# Nanobody design against a DUF1905 domain-containing protein

The target was a DUF1905 domain-containing protein from Actinomycetes.

Target sequence: MAEKSALQFDARLRVAPEAASWTVFDVPGSRAFFGTGRPVRVTGTIDDQPVAITLMPIGNGAHVGPVKAATRAALGKAAGDLVRVRLNGPVA

Starting nanobody: QLQLVESGGGLVQAGGSMRLSCAASGTITDYIMGWHRQAPGKQRELVAKIFDEYIEYDDSVKGRFTISRDNTKNTVYLQMNSLKVEDTAVYYCAAFDSSRGRKIYWGQGTQVTVSS

Here is the predicted structure of the unmutated complex.
């Protein structure tokens, strides 16, 4: 049983005023999945590109994942674009 | 409330270096920390920000300034090298709490003056 081993979803990148205007993707329900409302370090992929991301809490049980400029350039993506996100769970 | 106190400002010759420190009254691990500056007659502008391994600089300071943090000392630093007269400003430390609707805690500021 590995139901909490990964989250997978589509997200639209956005500039997040609540995260100091970094470009992010939303991770709804993340507090329940990761078990915390604090920042969470995760590994995963964005459009099949491996990433390691520290999720930033935005309140109400949700986090955002900031996407570095170098990663966005490698993907050819910007705010407004869709990405496929896979985040590995905390169970190792 | 989180309080921030900057130190290390002063007068420096163009081409010189200076290190600013920002001591926080509490744990800074979960905040996006940053340095801003305001020159006379200008709006306050972002210089650098840091959260975990995420670091961003204003283009005007890239390659010259380095932001860093020491979470065990609740302190943020700005190393400023190759200083220019246009870097003259009051420098402010900031802590951004993403979980509280864009609340920002500001320090009182420290003056940096770069002479030619």
């Amino acid at each position: 049983m590995a139901e909490k081993s990964a989250l997978q979803f589509d997200a639209r990148l956005r500039v997040a005023p609540e995260a100091a205007s970094w470009t992010v993707f939303d991770v709804p329900g993340s507090r329940a999945f990761f078990g915390t409302g604090r920042p969470v370090r995760v590994t995963g992929t964005i459009d099949d590109q491996p990433v390691a991301i520290t999720l930033m809490p935005i309140g109400n049980g949700a986090h955002v994942g900031p996407v570095k400029a170098a990663t966005r350039a490698a993907l050819g993506k910007a705010a407004g674009d869709l990405v496929r996100v896979r985040l590995n769970g905390p169970v190792a | 409330q989180l309080q921030l106190v900057e130190s290390g400002g002063g007068l420096v010759q163009a081409g010189g270096s200076m290190r600013l420190s920002c001591a926080a009254s509490g744990t800074i691990t979960d905040y996006i920390m940053g340095w801003h500056r305001q020159a006379p007659g200008k709006q306050r502008e972002l210089v650098a920000k840091i959260f975990d391994e995420y670091i961003e600089y204003d283009d005007s300071v890239k390659g010259r300034f380095t932001i860093s943090r020491d979470n065990t000392k609740n302190t943020v630093y700005l190393q400023m090298n190759s200083l220019k007269v246009e870097d003259t400003a009051v420098y402010y430390c900031a802590a951004f709490d993403s979980s509280r609707g864009r609340k920002i805690y500001w320090g009182q500021g420290t003056q940096v003056t770069v002479s030619s």

Every structure and binding outcome described here was predicted by computation, and none was measured.

## The binder's contacts around target A20, W22 and M56

Round 1 made the substitution I32->F in the binder's CDR1 (numbering is sequential along each chain), and the design ranked far lower than the starting nanobody, which remained the reference, or best design so far. I32 had nestled among target A19, A20, W22 and M56. With phenylalanine, no reliable binding pose emerged, suggesting that a rigid ring was too bulky for this space.

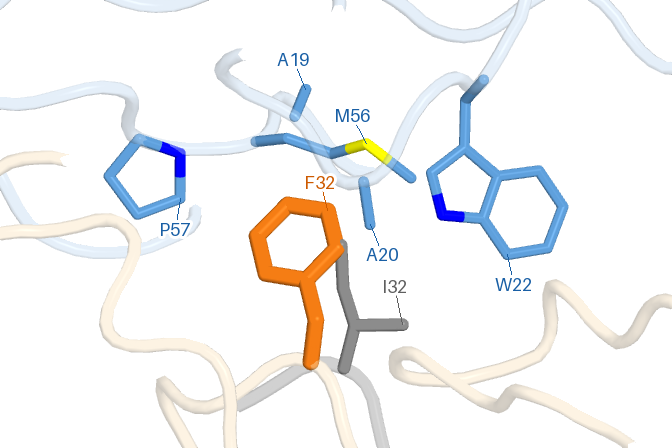
I32->F beside target A19, A20, W22 and M56, with the old side chain gray, the new one orange and target residues blue. The close-ups each come from a single predicted structure, whose polar contacts are dashed; the text goes by what most predictions agree on, which may be fewer bonds.

Round 2 paired I32->Y with K49->W's smaller aromatic counterpart, K49->Y, and the modelled interface deteriorated sharply. In the reference, K49 of CDR2 lay against target W22 and hydrogen-bonded to the backbone of target A20. The variant could not be placed with confidence, and either new ring might have been responsible.

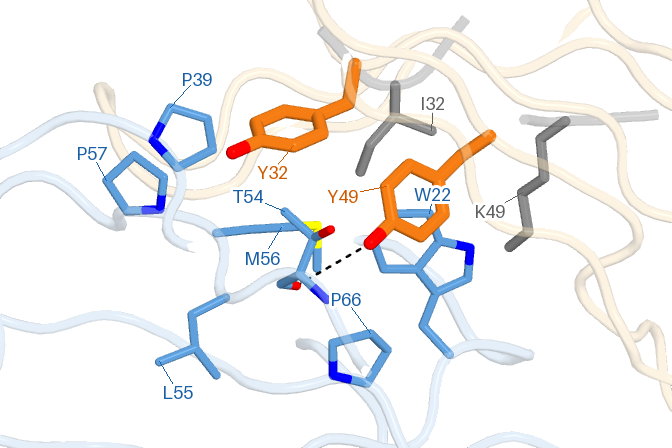
I32->Y and K49->Y near target W22, P39, T54 and M56.

In round 3, K49->M and S99->M also ranked far lower, leaving the pose uncertain. Methionine resembles lysine's hydrocarbon stem but lacks the amine that can donate a hydrogen bond to target A20. That loss was a plausible cause, although the change at CDR3's S99, whose backbone had bonded to that of target P57, could have contributed.

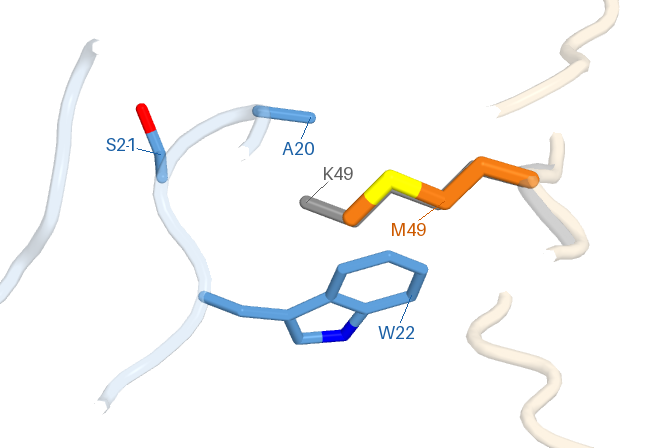
K49->M laid onto the reference pose, beside target A20, S21 and W22.

Round 4 combined I32->L, F51->M, D52->A and Y54->F, and fell far below the reference. Binder F51 had covered target W22, P39, T54 and M56, while D52 formed a salt bridge with target R41 and Y54 bonded to the backbone of target T54. The substitutions removed a ring, a charge and a hydroxyl and reshaped position 32. No dependable pose remained to show which mattered.

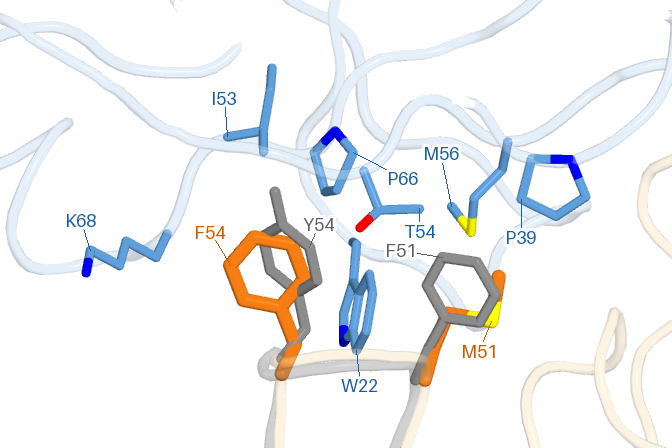
Y54->F and F51->M among target W22, P39, T54, M56 and P66.

With I32->Q and F96->V in round 5, the modelled interface again deteriorated greatly. F96 in CDR3 had rested along the target loop of E18, A19 and A20, which binder I32 also touched. The variant had no convincing placement, perhaps because a polar amide and a smaller hydrophobic side chain covered that loop poorly.

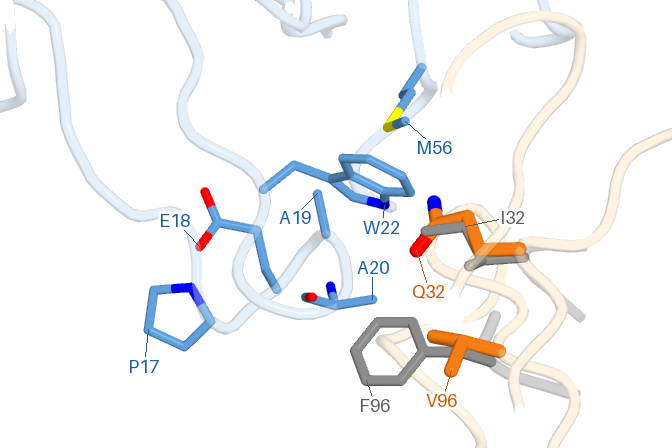
I32->Q and F96->V with target E18, A19, A20 and W22.

## From target R38 across W22 to P57

Round 6 introduced D30->M and E56->Y, and the design ranked lower. Binder M30 still touched target P39 but lost the aspartate's salt bridge to target R38. Binder Y56 only grazed target W22, where glutamate had both packed and hydrogen-bonded. Added packing of binder K49 against target A20 apparently did not make up for the lost polar interactions.

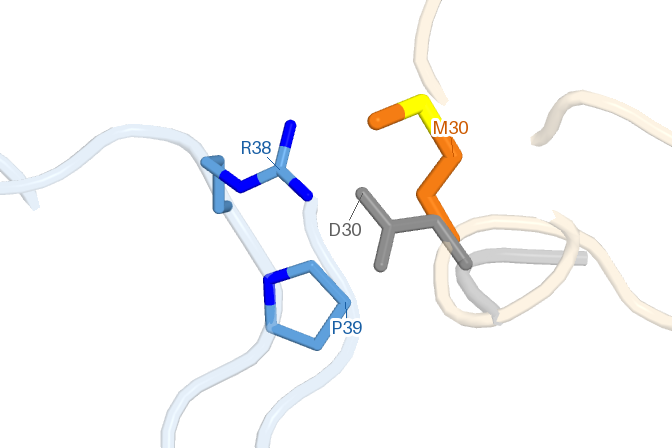
D30->M next to target R38 and P39.

F51->A and Y54->R, in round 7, sent the design far down the ranking. Both of these binder rings had leaned on target W22 and T54, and Y54 also reached target P66 and K68. No pose could be trusted afterward. Alanine may have left a cavity, and arginine may have been repelled by target K68.

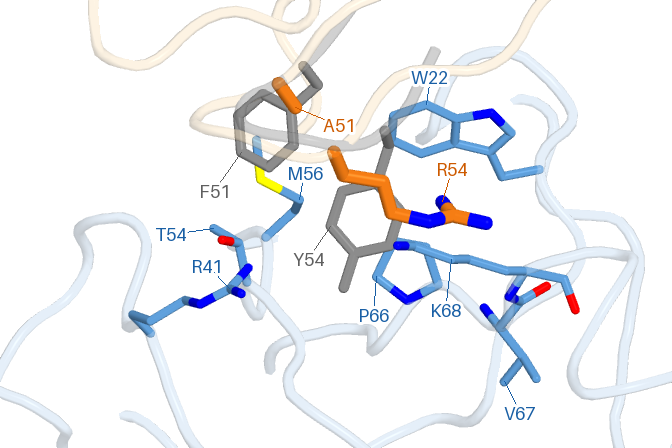
Y54->R and F51->A with target W22, T54, M56, P66 and K68.

Round 8 brought together I32->V, F51->L, E53->G and S99->F, and the modelled interface deteriorated severely. The substitutions shrank binder side chains facing target W22 and M56, removed a carboxylate paired with target R41 and K68, and added bulk near target P57. The pose was unresolved. Losing the F51 ring was again a suspect, but only one of several.

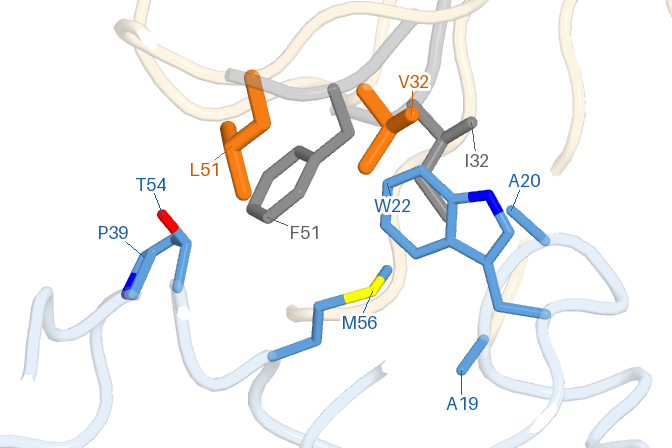
F51->L and I32->V near target A20, W22, P39 and M56.

Round 9 tested S98->I alone, and it ranked lower. The binder's serine had hydrogen-bonded to the backbone of target P57, whereas isoleucine lay against target E18, M56 and P57 without that bond. A small, well-placed hydroxyl seemed to be worth more here than extra hydrophobic contact. The starting design was still the reference.

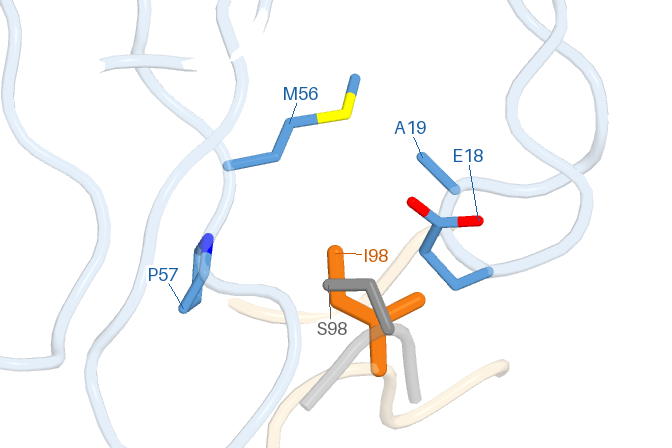
S98->I beside target E18, M56 and P57.

## CDR2 and target R41, T54 and K68

In round 10, E53->N improved the modelled interface, and the variant became the reference. The binder gave up its salt bridges from this position to target R41 and K68, with asparagine only brushing K68, while binder Y54 gained a hydrogen bond to the backbone of target P66. Removing a charge beside binder D52 may have let the loop settle better. A salt bridge in a model was therefore no guarantee that a residue was the best choice.

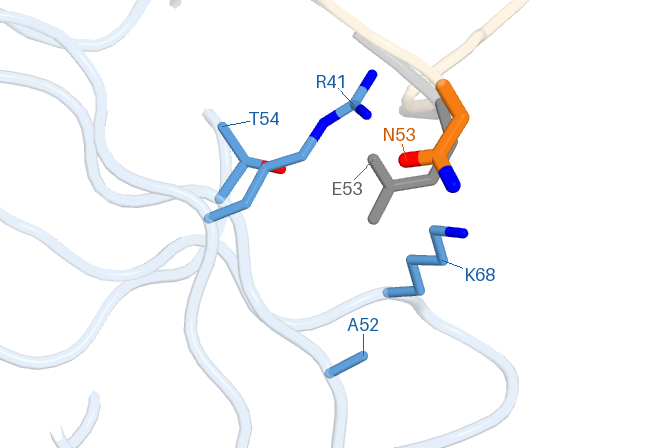
E53->N with target R41, T54 and K68.

Round 11 added I32->V and D52->A, which ranked higher and were both carried forward. Binder V32 kept contact with target A20, W22 and M56 but no longer reached A19. Binder A52 still touched target T54, without the aspartate's hydrogen bond to it or the salt bridge to target R41. The backbone bond between binder S99 and target P57 also disappeared.

These losses did not explain the gain. Both substitutions had, however, appeared in much poorer designs in rounds 4 and 8, a reminder that a combination's result does not apply to each of its members.

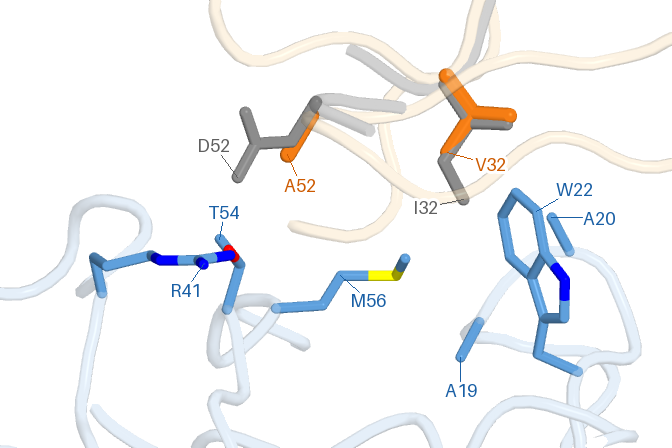
I32->V and D52->A among target A20, W22, R41, T54 and M56.

Round 12 made A52->Y and N53->E, and the modelled interface improved, giving a new reference. Binder Y52 extended to target P39 as well as T54. The restored glutamate formed a salt bridge with target R41, lay against target I53 and K68, and hydrogen-bonded to both the side chain and backbone of target T54. Asparagine had offered only a bond from its own backbone to target K68.

Glutamate thus returned in a different arrangement, possibly because binder D52 no longer competed for target R41. Its share of the gain could not be separated from the tyrosine's.

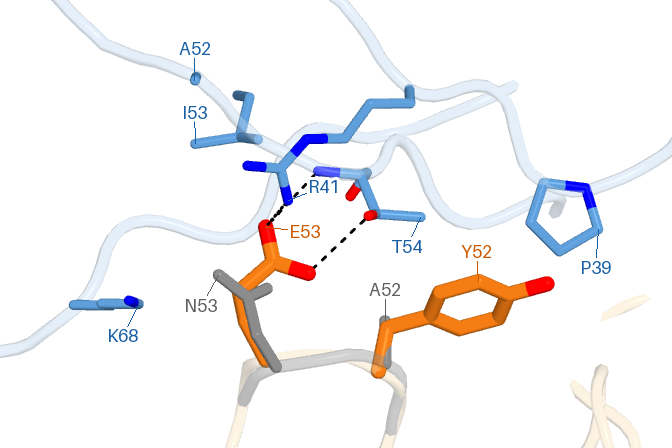
N53->E and A52->Y facing target P39, R41, I53, T54 and K68.

## CDR3 and target E18 and G59

After S99->K and G101->A in round 13, the ranking was essentially unchanged, and neither was kept. Binder K99 preserved the contact with target P57 and added G59, while A101 met target E18, where glycine had lacked a consistent partner. The extra contact with these target loops seemed to count for little.

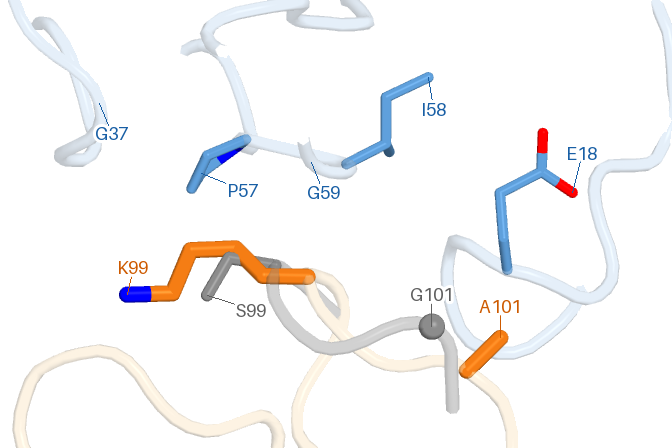
S99->K and G101->A near target E18, P57 and G59.

## The side chains surrounding target W22

Round 14 tried K49->W and Y52->W, and the design ranked far lower. Binder K49 had supplied the bond to target A20, and Y52 had fitted against target P39 and T54. With the tryptophans, no credible pose was found. The result echoed earlier replacements of K49, although crowding at position 52 could not be excluded.

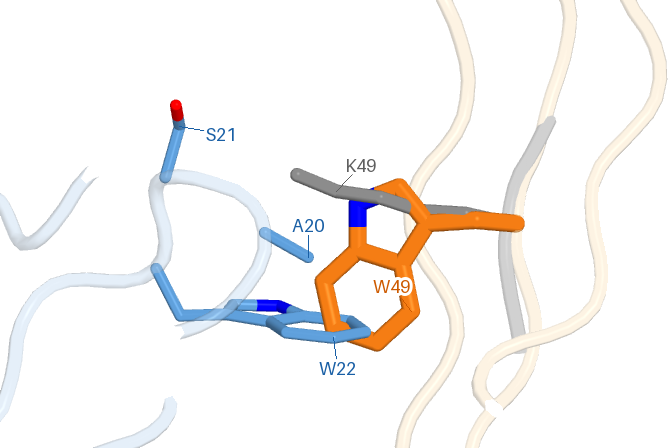
K49->W laid onto the reference pose, with target A20, S21 and W22.

In round 15, F51->L, E56->G, S98->V and S99->L made the modelled interface deteriorate steeply. Binder L51 held on to target W22 and M56 but lost P39 and T54. G56 could not keep the hydrogen bond to target W22, nor V98 the one to target P57, though L99 still touched that proline.

Unchanged binder residues suffered too: D30 lost its packing with target P39, E53 its packing with target I53, and Y54 its bond to target P66. Such scattered losses suggested that the binder as a whole sat less snugly.

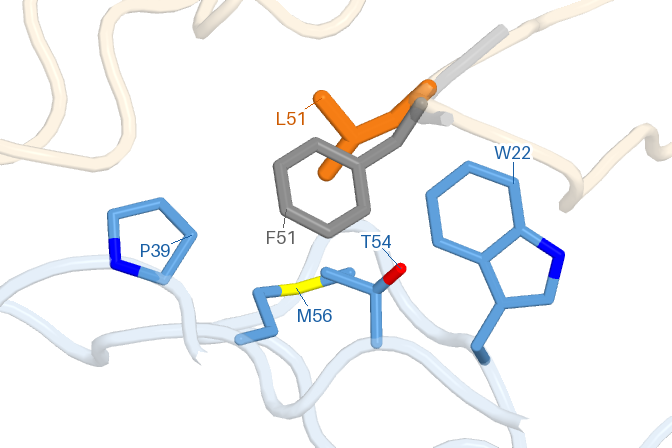
F51->L against target W22, P39, T54 and M56.

Round 16 made the single substitution K49->I, which ranked far below the reference. Isoleucine still lay against target W22, but the bond to the target A20 backbone was gone. Binder V32 also lost contact with target A20 and W22, and binder E56 lost its hydrogen bond to W22.

This round isolated position 49. Lysine probably held the neighborhood in place by laying its flexible stem along the target's indole ring while its amine reached the backbone. Tyrosine, methionine, tryptophan and isoleucine all lack that combination.

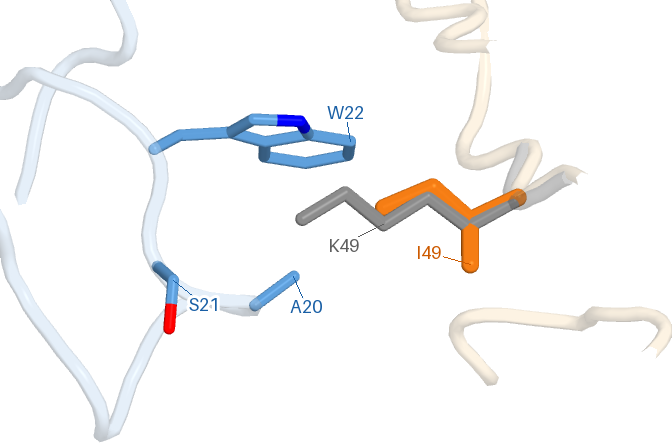
K49->I beside target A20, S21 and W22.

Round 17 combined V32->I, Y54->M, S99->K and K103->W, and the design ranked higher, becoming the reference. Binder I32 regained target A19. M54 kept the tyrosine's packing with target W22, P66 and K68, but gave up contact with T54 and the hydrogen bonds to the T54 and P66 backbones. Binder K99 lay along target P57 and I58. Position 103, previously without a steady partner, now skimmed target A20, and binder R102 lost contact with target E18.

No single substitution could take the credit. Fuller packing at position 32 was one possible contribution, and the tyrosine's hydrogen bonds appeared dispensable in this setting.

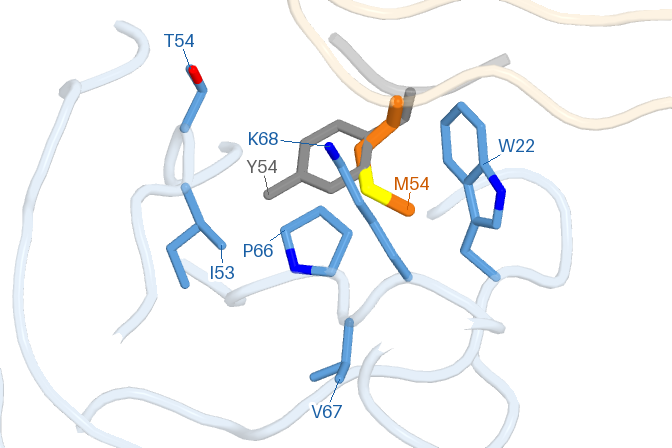
Y54->M among target W22, T54, P66 and K68.

## The interface as a whole

The round 17 design was the best overall, ranking far higher than the start, with a confidently predicted interface. Its net substitutions were D52->Y, Y54->M, S99->K and K103->W, since positions 32 and 53 had returned to their original residues.

Final nanobody: QLQLVESGGGLVQAGGSMRLSCAASGTITDYIMGWHRQAPGKQRELVAKIFYEMIEYDDSVKGRFTISRDNTKNTVYLQMNSLKVEDTAVYYCAAFDSKRGRWIYWGQGTQVTVSS

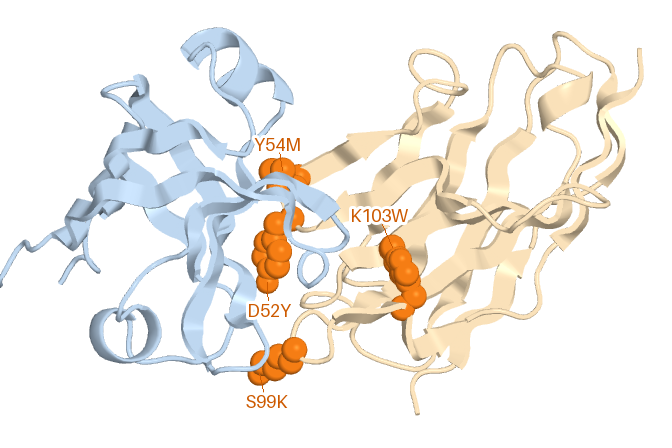
The final complex, with the target pale blue, the binder pale orange and side chains that differ from the start as orange spheres.

The predictions favored a binder that enclosed target W22 and M56 with closely fitted side chains and specific hydrogen bonds. The clearest requirement was lysine at binder position 49, reaching the backbone of target A20. Position 32 suited beta-branched isoleucine or valine, and position 98 a serine bonded to target P57. Binder F51, F96, D30 and E56 also looked worth keeping, the rings for packing and the acids for target R38 and W22, although they were only ever changed in combinations.

There was more freedom at binder positions 52 to 54, where the best-ranked set was a tyrosine against target P39, a glutamate engaging target R41 and T54, and a methionine beside target W22 and P66. Position 99 accepted lysine as well as serine. The predictions disfavored aromatic rings at position 32, combinations that removed the F51 ring, and hydrophobic replacements for the hydrogen-bonding side chains at 49 and 98.